Tuning a minibinder against a Streptomyces DUF6919 protein

The target was a DUF6919 domain-containing protein from Streptomyces, possibly just one domain of it: MEDRPHPTLTRHTPALAAANRAGFLVMAAQASLANGPLQLKAAVQGFATDPALIRRLVDAAEDAGLTIVLNDHLDAEKGPGDGITVATFDGRETSVFGEALGLDDIQAMWPRLPHAVEAIFPALQITLTNPEFGPSELLWDTLTAAAAVHTAPLS

The starting design was a 68-residue minibinder: MSKEVKPIDEKVLMLPDEDGKWRLYIYIQLKIRDENGKETIEKKVVDEDGKELSKEEMEKVLEENENQ

Predicted complex (target, then binder):
């Protein structure tokens, strides 16, 4: 069996761009994969402030059966939380999305841009992951649909 | 004996543009193994339209990201 290229995050640029245009600022993302002992879930973590967008994302994620974690910076004062395992190697958990981000974590993303921290600090932190490991378009289809409904005018 | 290319790191970069909007980029590190087994790391950046940036454009984006 010839080695096959791993799925890359760049395949999902249209979904990530749609989310960004709708106001969901995705700061971390992972494509899905199943490759021998390595198993990955598709996952995103990002920030949103618009209540209508937040409601649409959560509703779409629930309807699709995605795993959902919601935090704000105050949750981080209690600790990062457990998060959602998004990577395993030989059944051992190796990566987590959905830990709560505190002020220091957010500042580390933009250490020289305090206005970016000010804008992001009060946002809701939304983590969405596929429910299962392995290749799936579910997350990306869900993001695209939720972003399109939010930005499209009602007729 | 073929050249092999494998992504080893993929990150979203969110940078403000001149209008104060947040622009999306995807930063990729690739491991390239040539036919002699020699491995090198290459970097590339894709913008939100799916366009791979030139080396000069990529270096400007990466410099901007570091200075944020």

The site combined the target's N-terminal region around T8 to N20, a strand running through L25 to A29, and a stretch from W110 to A116. The binder covered it mainly with its first two strands and its C-terminus. All structures and binding changes described here came from computational prediction, not from lab measurement. Each round tested one substitution in the current lead, which at first was the starting design.

Round one tested E66F in the binder's helix, where the glutamate had no steady contact with the target. The substitution was predicted to be neutral and was not kept. The phenylalanine found no lasting partner either. Elsewhere, some contacts faded and others appeared, including a salt bridge from binder E63 to target R112, with no net benefit.

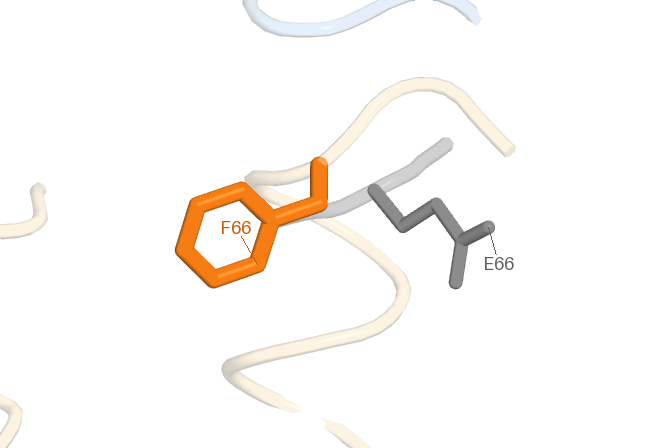
E66F, with the old binder laid onto the new pose and no target residue near enough to draw; close-ups show the old side chain in gray, the new one in orange and target residues in blue. In every panel, a dashed line is a polar contact in that particular model; the text follows the consensus of the predictions, so the two can differ.

Round two made E10W on the binder's first strand. The glutamate had packed against target T8 and L9 and hydrogen-bonded to the backbone of L9. This variant ranked far lower, and no reliable bound structure emerged. The bulky indole probably could not stand in for a slim side chain making a specific polar contact.

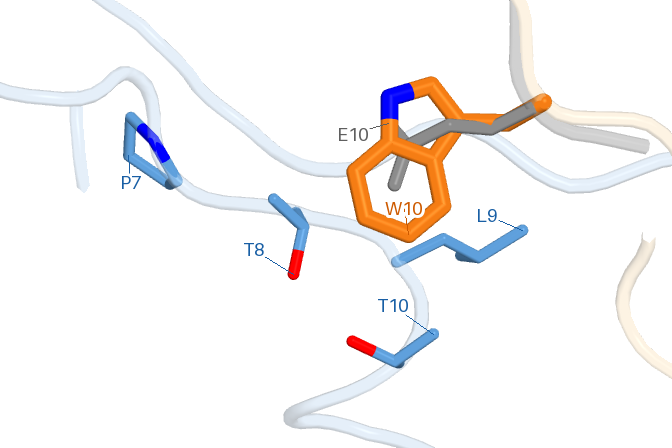
E10W laid onto the earlier design's pose, beside target P7, T8, L9 and T10.

Next came W22L on the second strand, where the tryptophan lay against target L25, W110 and A116 while its backbone hydrogen-bonded to N20. Predicted affinity was much lower. The leucine kept the backbone bond but lost the packing, and binder Q68 also parted from target W110. Leucine was likely too small to span this hydrophobic patch.

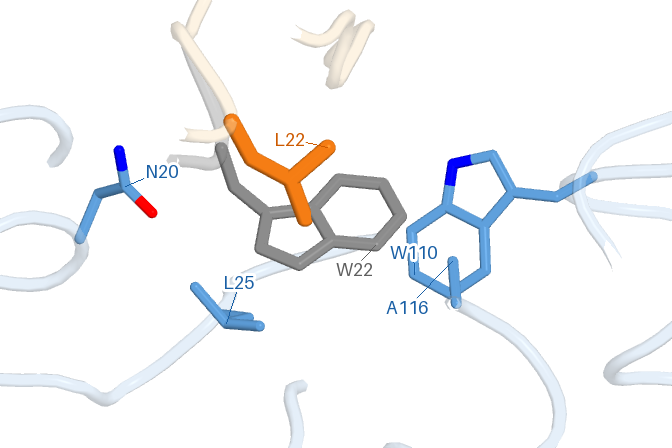
W22L with target N20, L25, W110 and A116.

Q68N shortened the binder's last residue, which had touched target W110 and L113 and shared a backbone-to-backbone hydrogen bond with R112. The predicted effect was negligible, so the lead stood. Asparagine retained only the L113 contact, suggesting that the terminus's other interactions contributed little.

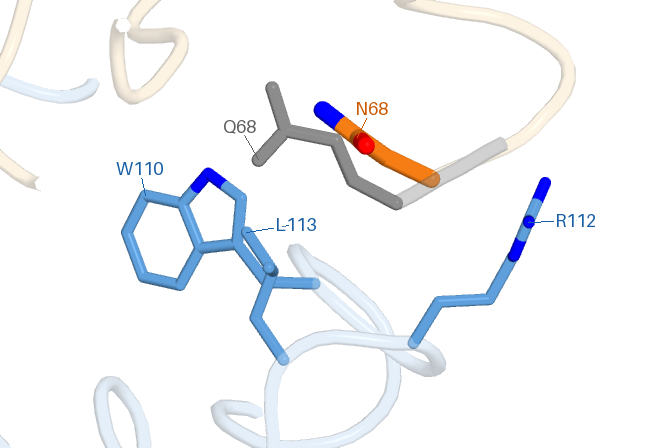
Q68N with target W110, R112 and L113.

Round five tried E66D, again replacing the helix glutamate that had no stable target partner. The variant ranked about level with the current lead and was set aside. The aspartate only grazed target R112, apparently too lightly for their opposite charges to matter.

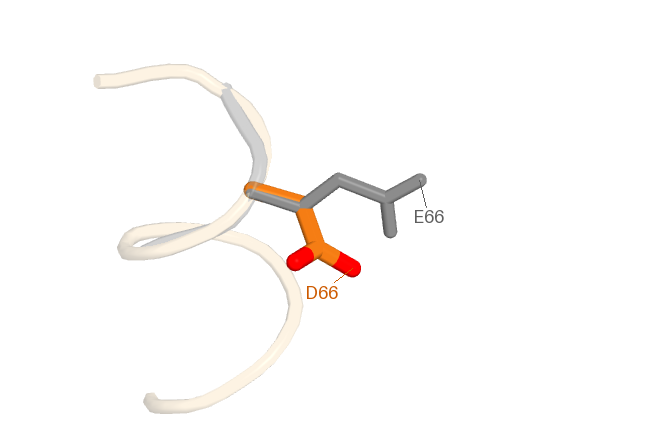
E66D, with no target residue close enough to be drawn.

E10K reversed the charge of the binder residue that sat against target T8 and L9 and bonded to the L9 backbone. It was predicted to diminish binding sharply, and the complex could not be modelled with confidence. A carboxylate can accept a hydrogen bond from a backbone NH, whereas lysine's ammonium group can only donate, which may explain the loss.

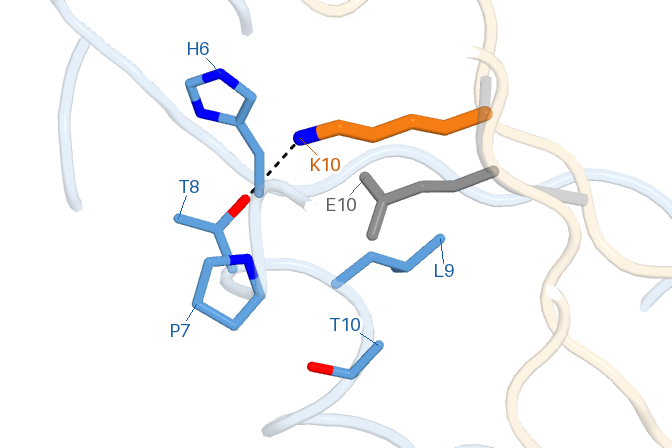
E10K with target H6, P7, T8, L9 and T10.

In round seven, W22F replaced the binder tryptophan resting on target L25, W110 and A116. Predicted affinity was essentially unchanged, and tryptophan stayed. Phenylalanine preserved that packing and the backbone bond to N20, and also reached target I120, while binder V5 picked up target P5. Set beside the leucine result, this suggested that a broad aromatic ring mattered more than the indole itself.

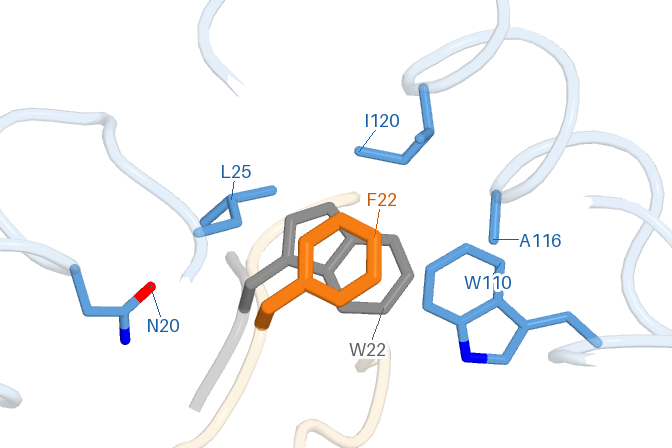
W22F with target N20, L25, W110, A116 and I120.

L24N put a polar side chain on the binder's second strand, where leucine had packed against L16 and A17 of a target helix. It was predicted to be neutral and was not adopted. The asparagine traded that packing for a hydrogen bond to the backbone of target V26. Binder M14 meanwhile left target N20 and gained packing on F47, W110 and I120, so gains and losses may have cancelled.

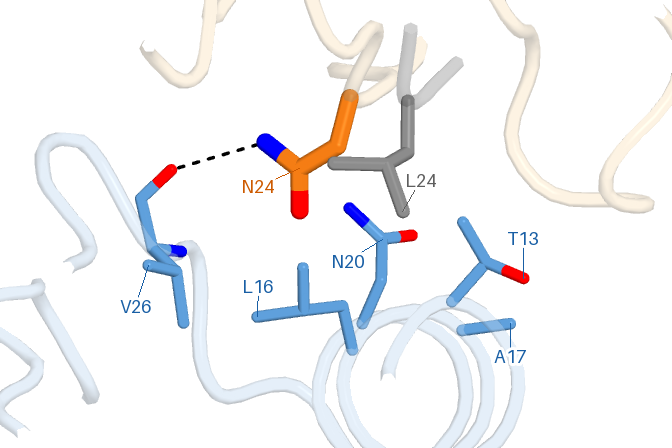
L24N with target T13, L16, A17, N20 and V26.

Round nine made M14F on the first strand. The methionine had packed on target N20, L25 and M27, with its backbone hydrogen-bonded to W110. The predicted effect was strongly negative. Phenylalanine kept the packing and added target V26, but the bond to W110 disappeared. The rigid ring may have been too bulky to let the strand sit properly.

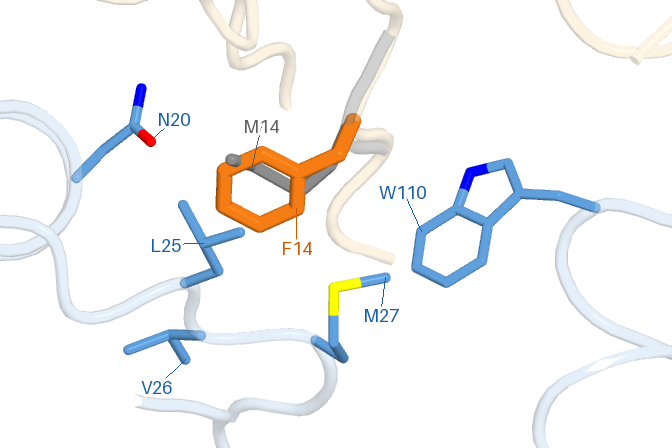
M14F with target N20, L25, V26, M27 and W110.

E10F placed a phenyl ring where the binder's glutamate had met target T8 and L9. The design ranked far below the current lead, with no trustworthy binding mode. As with tryptophan, extra hydrophobic surface seemed unable to make up for the hydrogen bond to the L9 backbone.

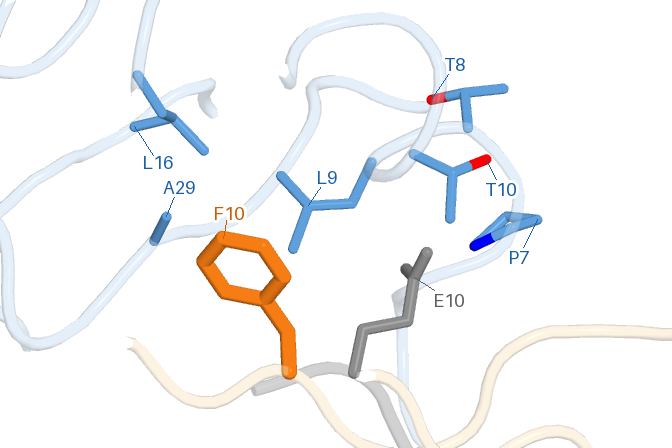
E10F with target P7, T8, L9, T10, L16 and A29.

Round eleven tested E10P, exchanging the same glutamate and its contacts with target T8 and L9 for a compact ring. This was predicted to be highly deleterious, and the binder's placement was again uncertain. Proline has no side-chain acceptor to offer the target, and its constrained backbone may also have distorted the binder's strand.

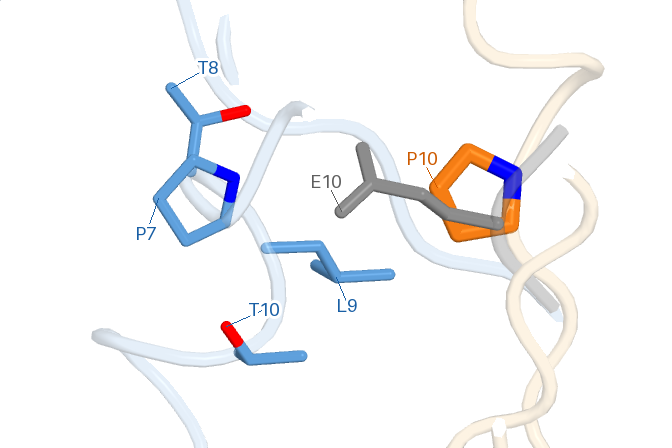
E10P with target P7, T8, L9 and T10.

R23M changed a second-strand binder residue that had no consistent contact with the target. The ranking hardly moved, and the lead was retained. Methionine merely brushed target N20, so this side chain probably had little part in the interface.

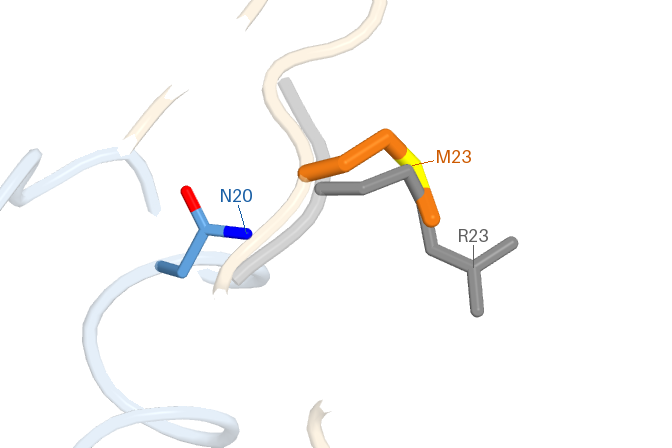
R23M with target N20.

Round thirteen made I28T farther along that strand, where the isoleucine had packed on target T10. The variant ranked higher and became the current lead. Threonine kept only a faint contact with T10, so the contacts did not explain the gain. One possibility is that a smaller, more polar residue, still β-branched and comfortable in a strand, suited this edge of the site.

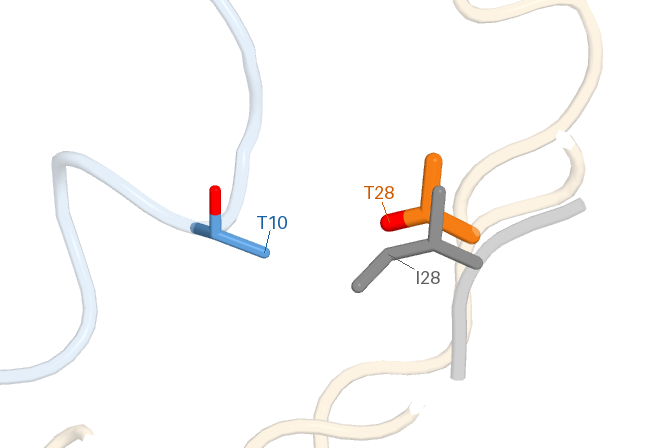
I28T with target T10.

On the new lead, E10R replaced the binder glutamate, which still packed on target L9 and bonded to its backbone. Predicted affinity fell steeply, and no convincing complex was obtained. Arginine is long and polar but, like lysine, a hydrogen-bond donor. Every replacement tried here lacked glutamate's acceptor oxygens, the simplest explanation for their shared outcome.

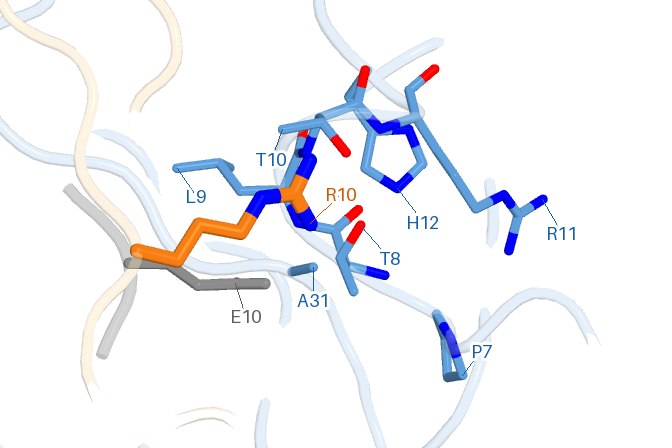
E10R laid onto the earlier design's pose, beside target P7, T8, L9, T10, R11, H12 and A31.

E48V altered a binder loop residue that had only lightly touched target T13, A17 and N20. It was predicted to be strongly deleterious and was dropped. Yet the valine packed on A17, and binder M14 and P16 gained packing on target W110 and A116, respectively. These contacts did not account for the result, though the loop may have needed a polar residue or accommodated a β-branched one poorly.

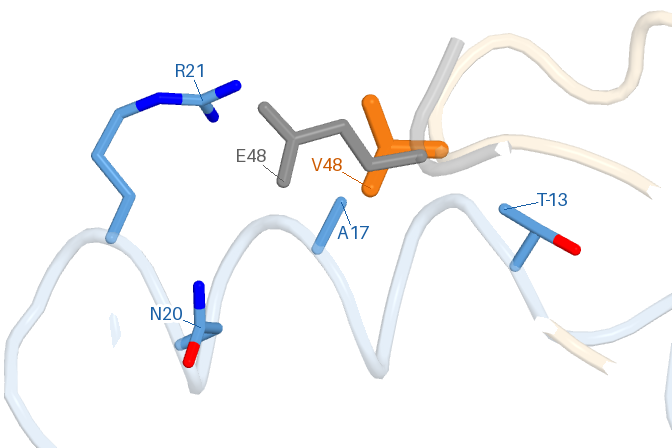
E48V with target T13, A17, N20 and R21.

Round sixteen tried M14L. In the current lead, the methionine lay against target N20 and L25 and made its backbone bond to W110. The substitution was predicted to boost binding and was carried forward with I28T. Leucine packed on target L25, V26, M27 and W110 while keeping the hydrogen bond, and binder L24 now touched target N20. A compact aliphatic side chain seemed to fill this space without the disruption seen with phenylalanine.

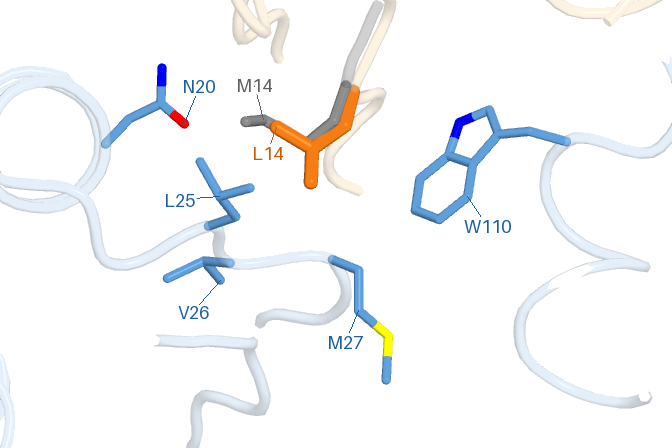
M14L with target N20, L25, V26, M27 and W110.

P16L changed the binder's first-strand proline, which had rested on target L113. The predicted effect was positive, and this variant became the current lead. Leucine packed on the same residue, so no new partner explained the improvement. It may have fitted L113 more snugly, or removing proline may have relaxed the strand.

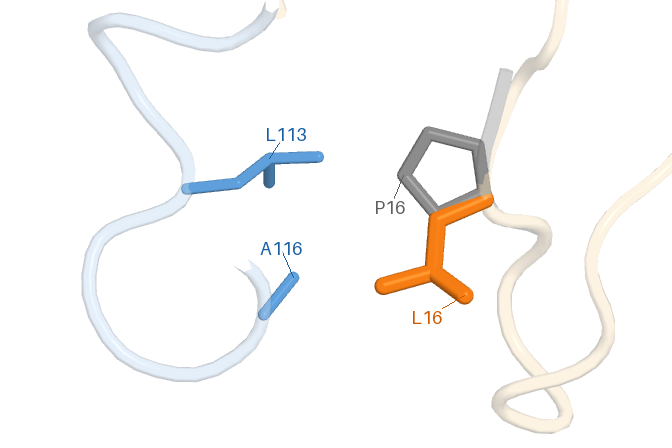
P16L with target L113 and A116.

The best design overall combined I28T, M14L and P16L. It ranked far higher than the starting design, and its interface was predicted with confidence.

Its sequence was: MSKEVKPIDEKVLLLLDEDGKWRLYIYTQLKIRDENGKETIEKKVVDEDGKELSKEEMEKVLEENENQ

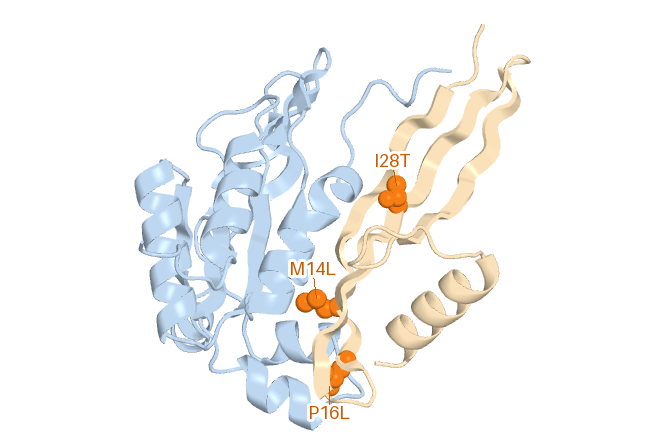
The final complex, with the target in pale blue, the binder in pale orange and the side chains that differ from the start as orange spheres.

For this target, the predictions favor a polar anchor combined with well-sized hydrophobic packing. The anchor is glutamate at binder position 10, hydrogen-bonded to the backbone of target L9. Binder position 22 needs an aromatic ring, tryptophan or phenylalanine, over target L25, W110 and A116. Leucine is favored at binder position 14, against target L25 to M27 with the backbone bond to W110 intact, and at position 16, against target L113. Threonine is preferred to isoleucine at binder position 28, and glutamate to valine at position 48, for less certain reasons.

The final model also packs binder I26 on target L9, T10 and T13 and binder V46 on target T10, and pairs binder D49 with target R21 in a salt bridge, though none of these positions was varied. Binder positions 23, 24, 66 and 68 tolerated the substitutions tried but gained nothing from them. The predictions argue against aromatic, basic or proline residues at binder position 10, leucine at 22, phenylalanine at 14 and valine at 48. Those last two both added packing and still ranked far lower, so added contact alone is a poor guide to what this target wants.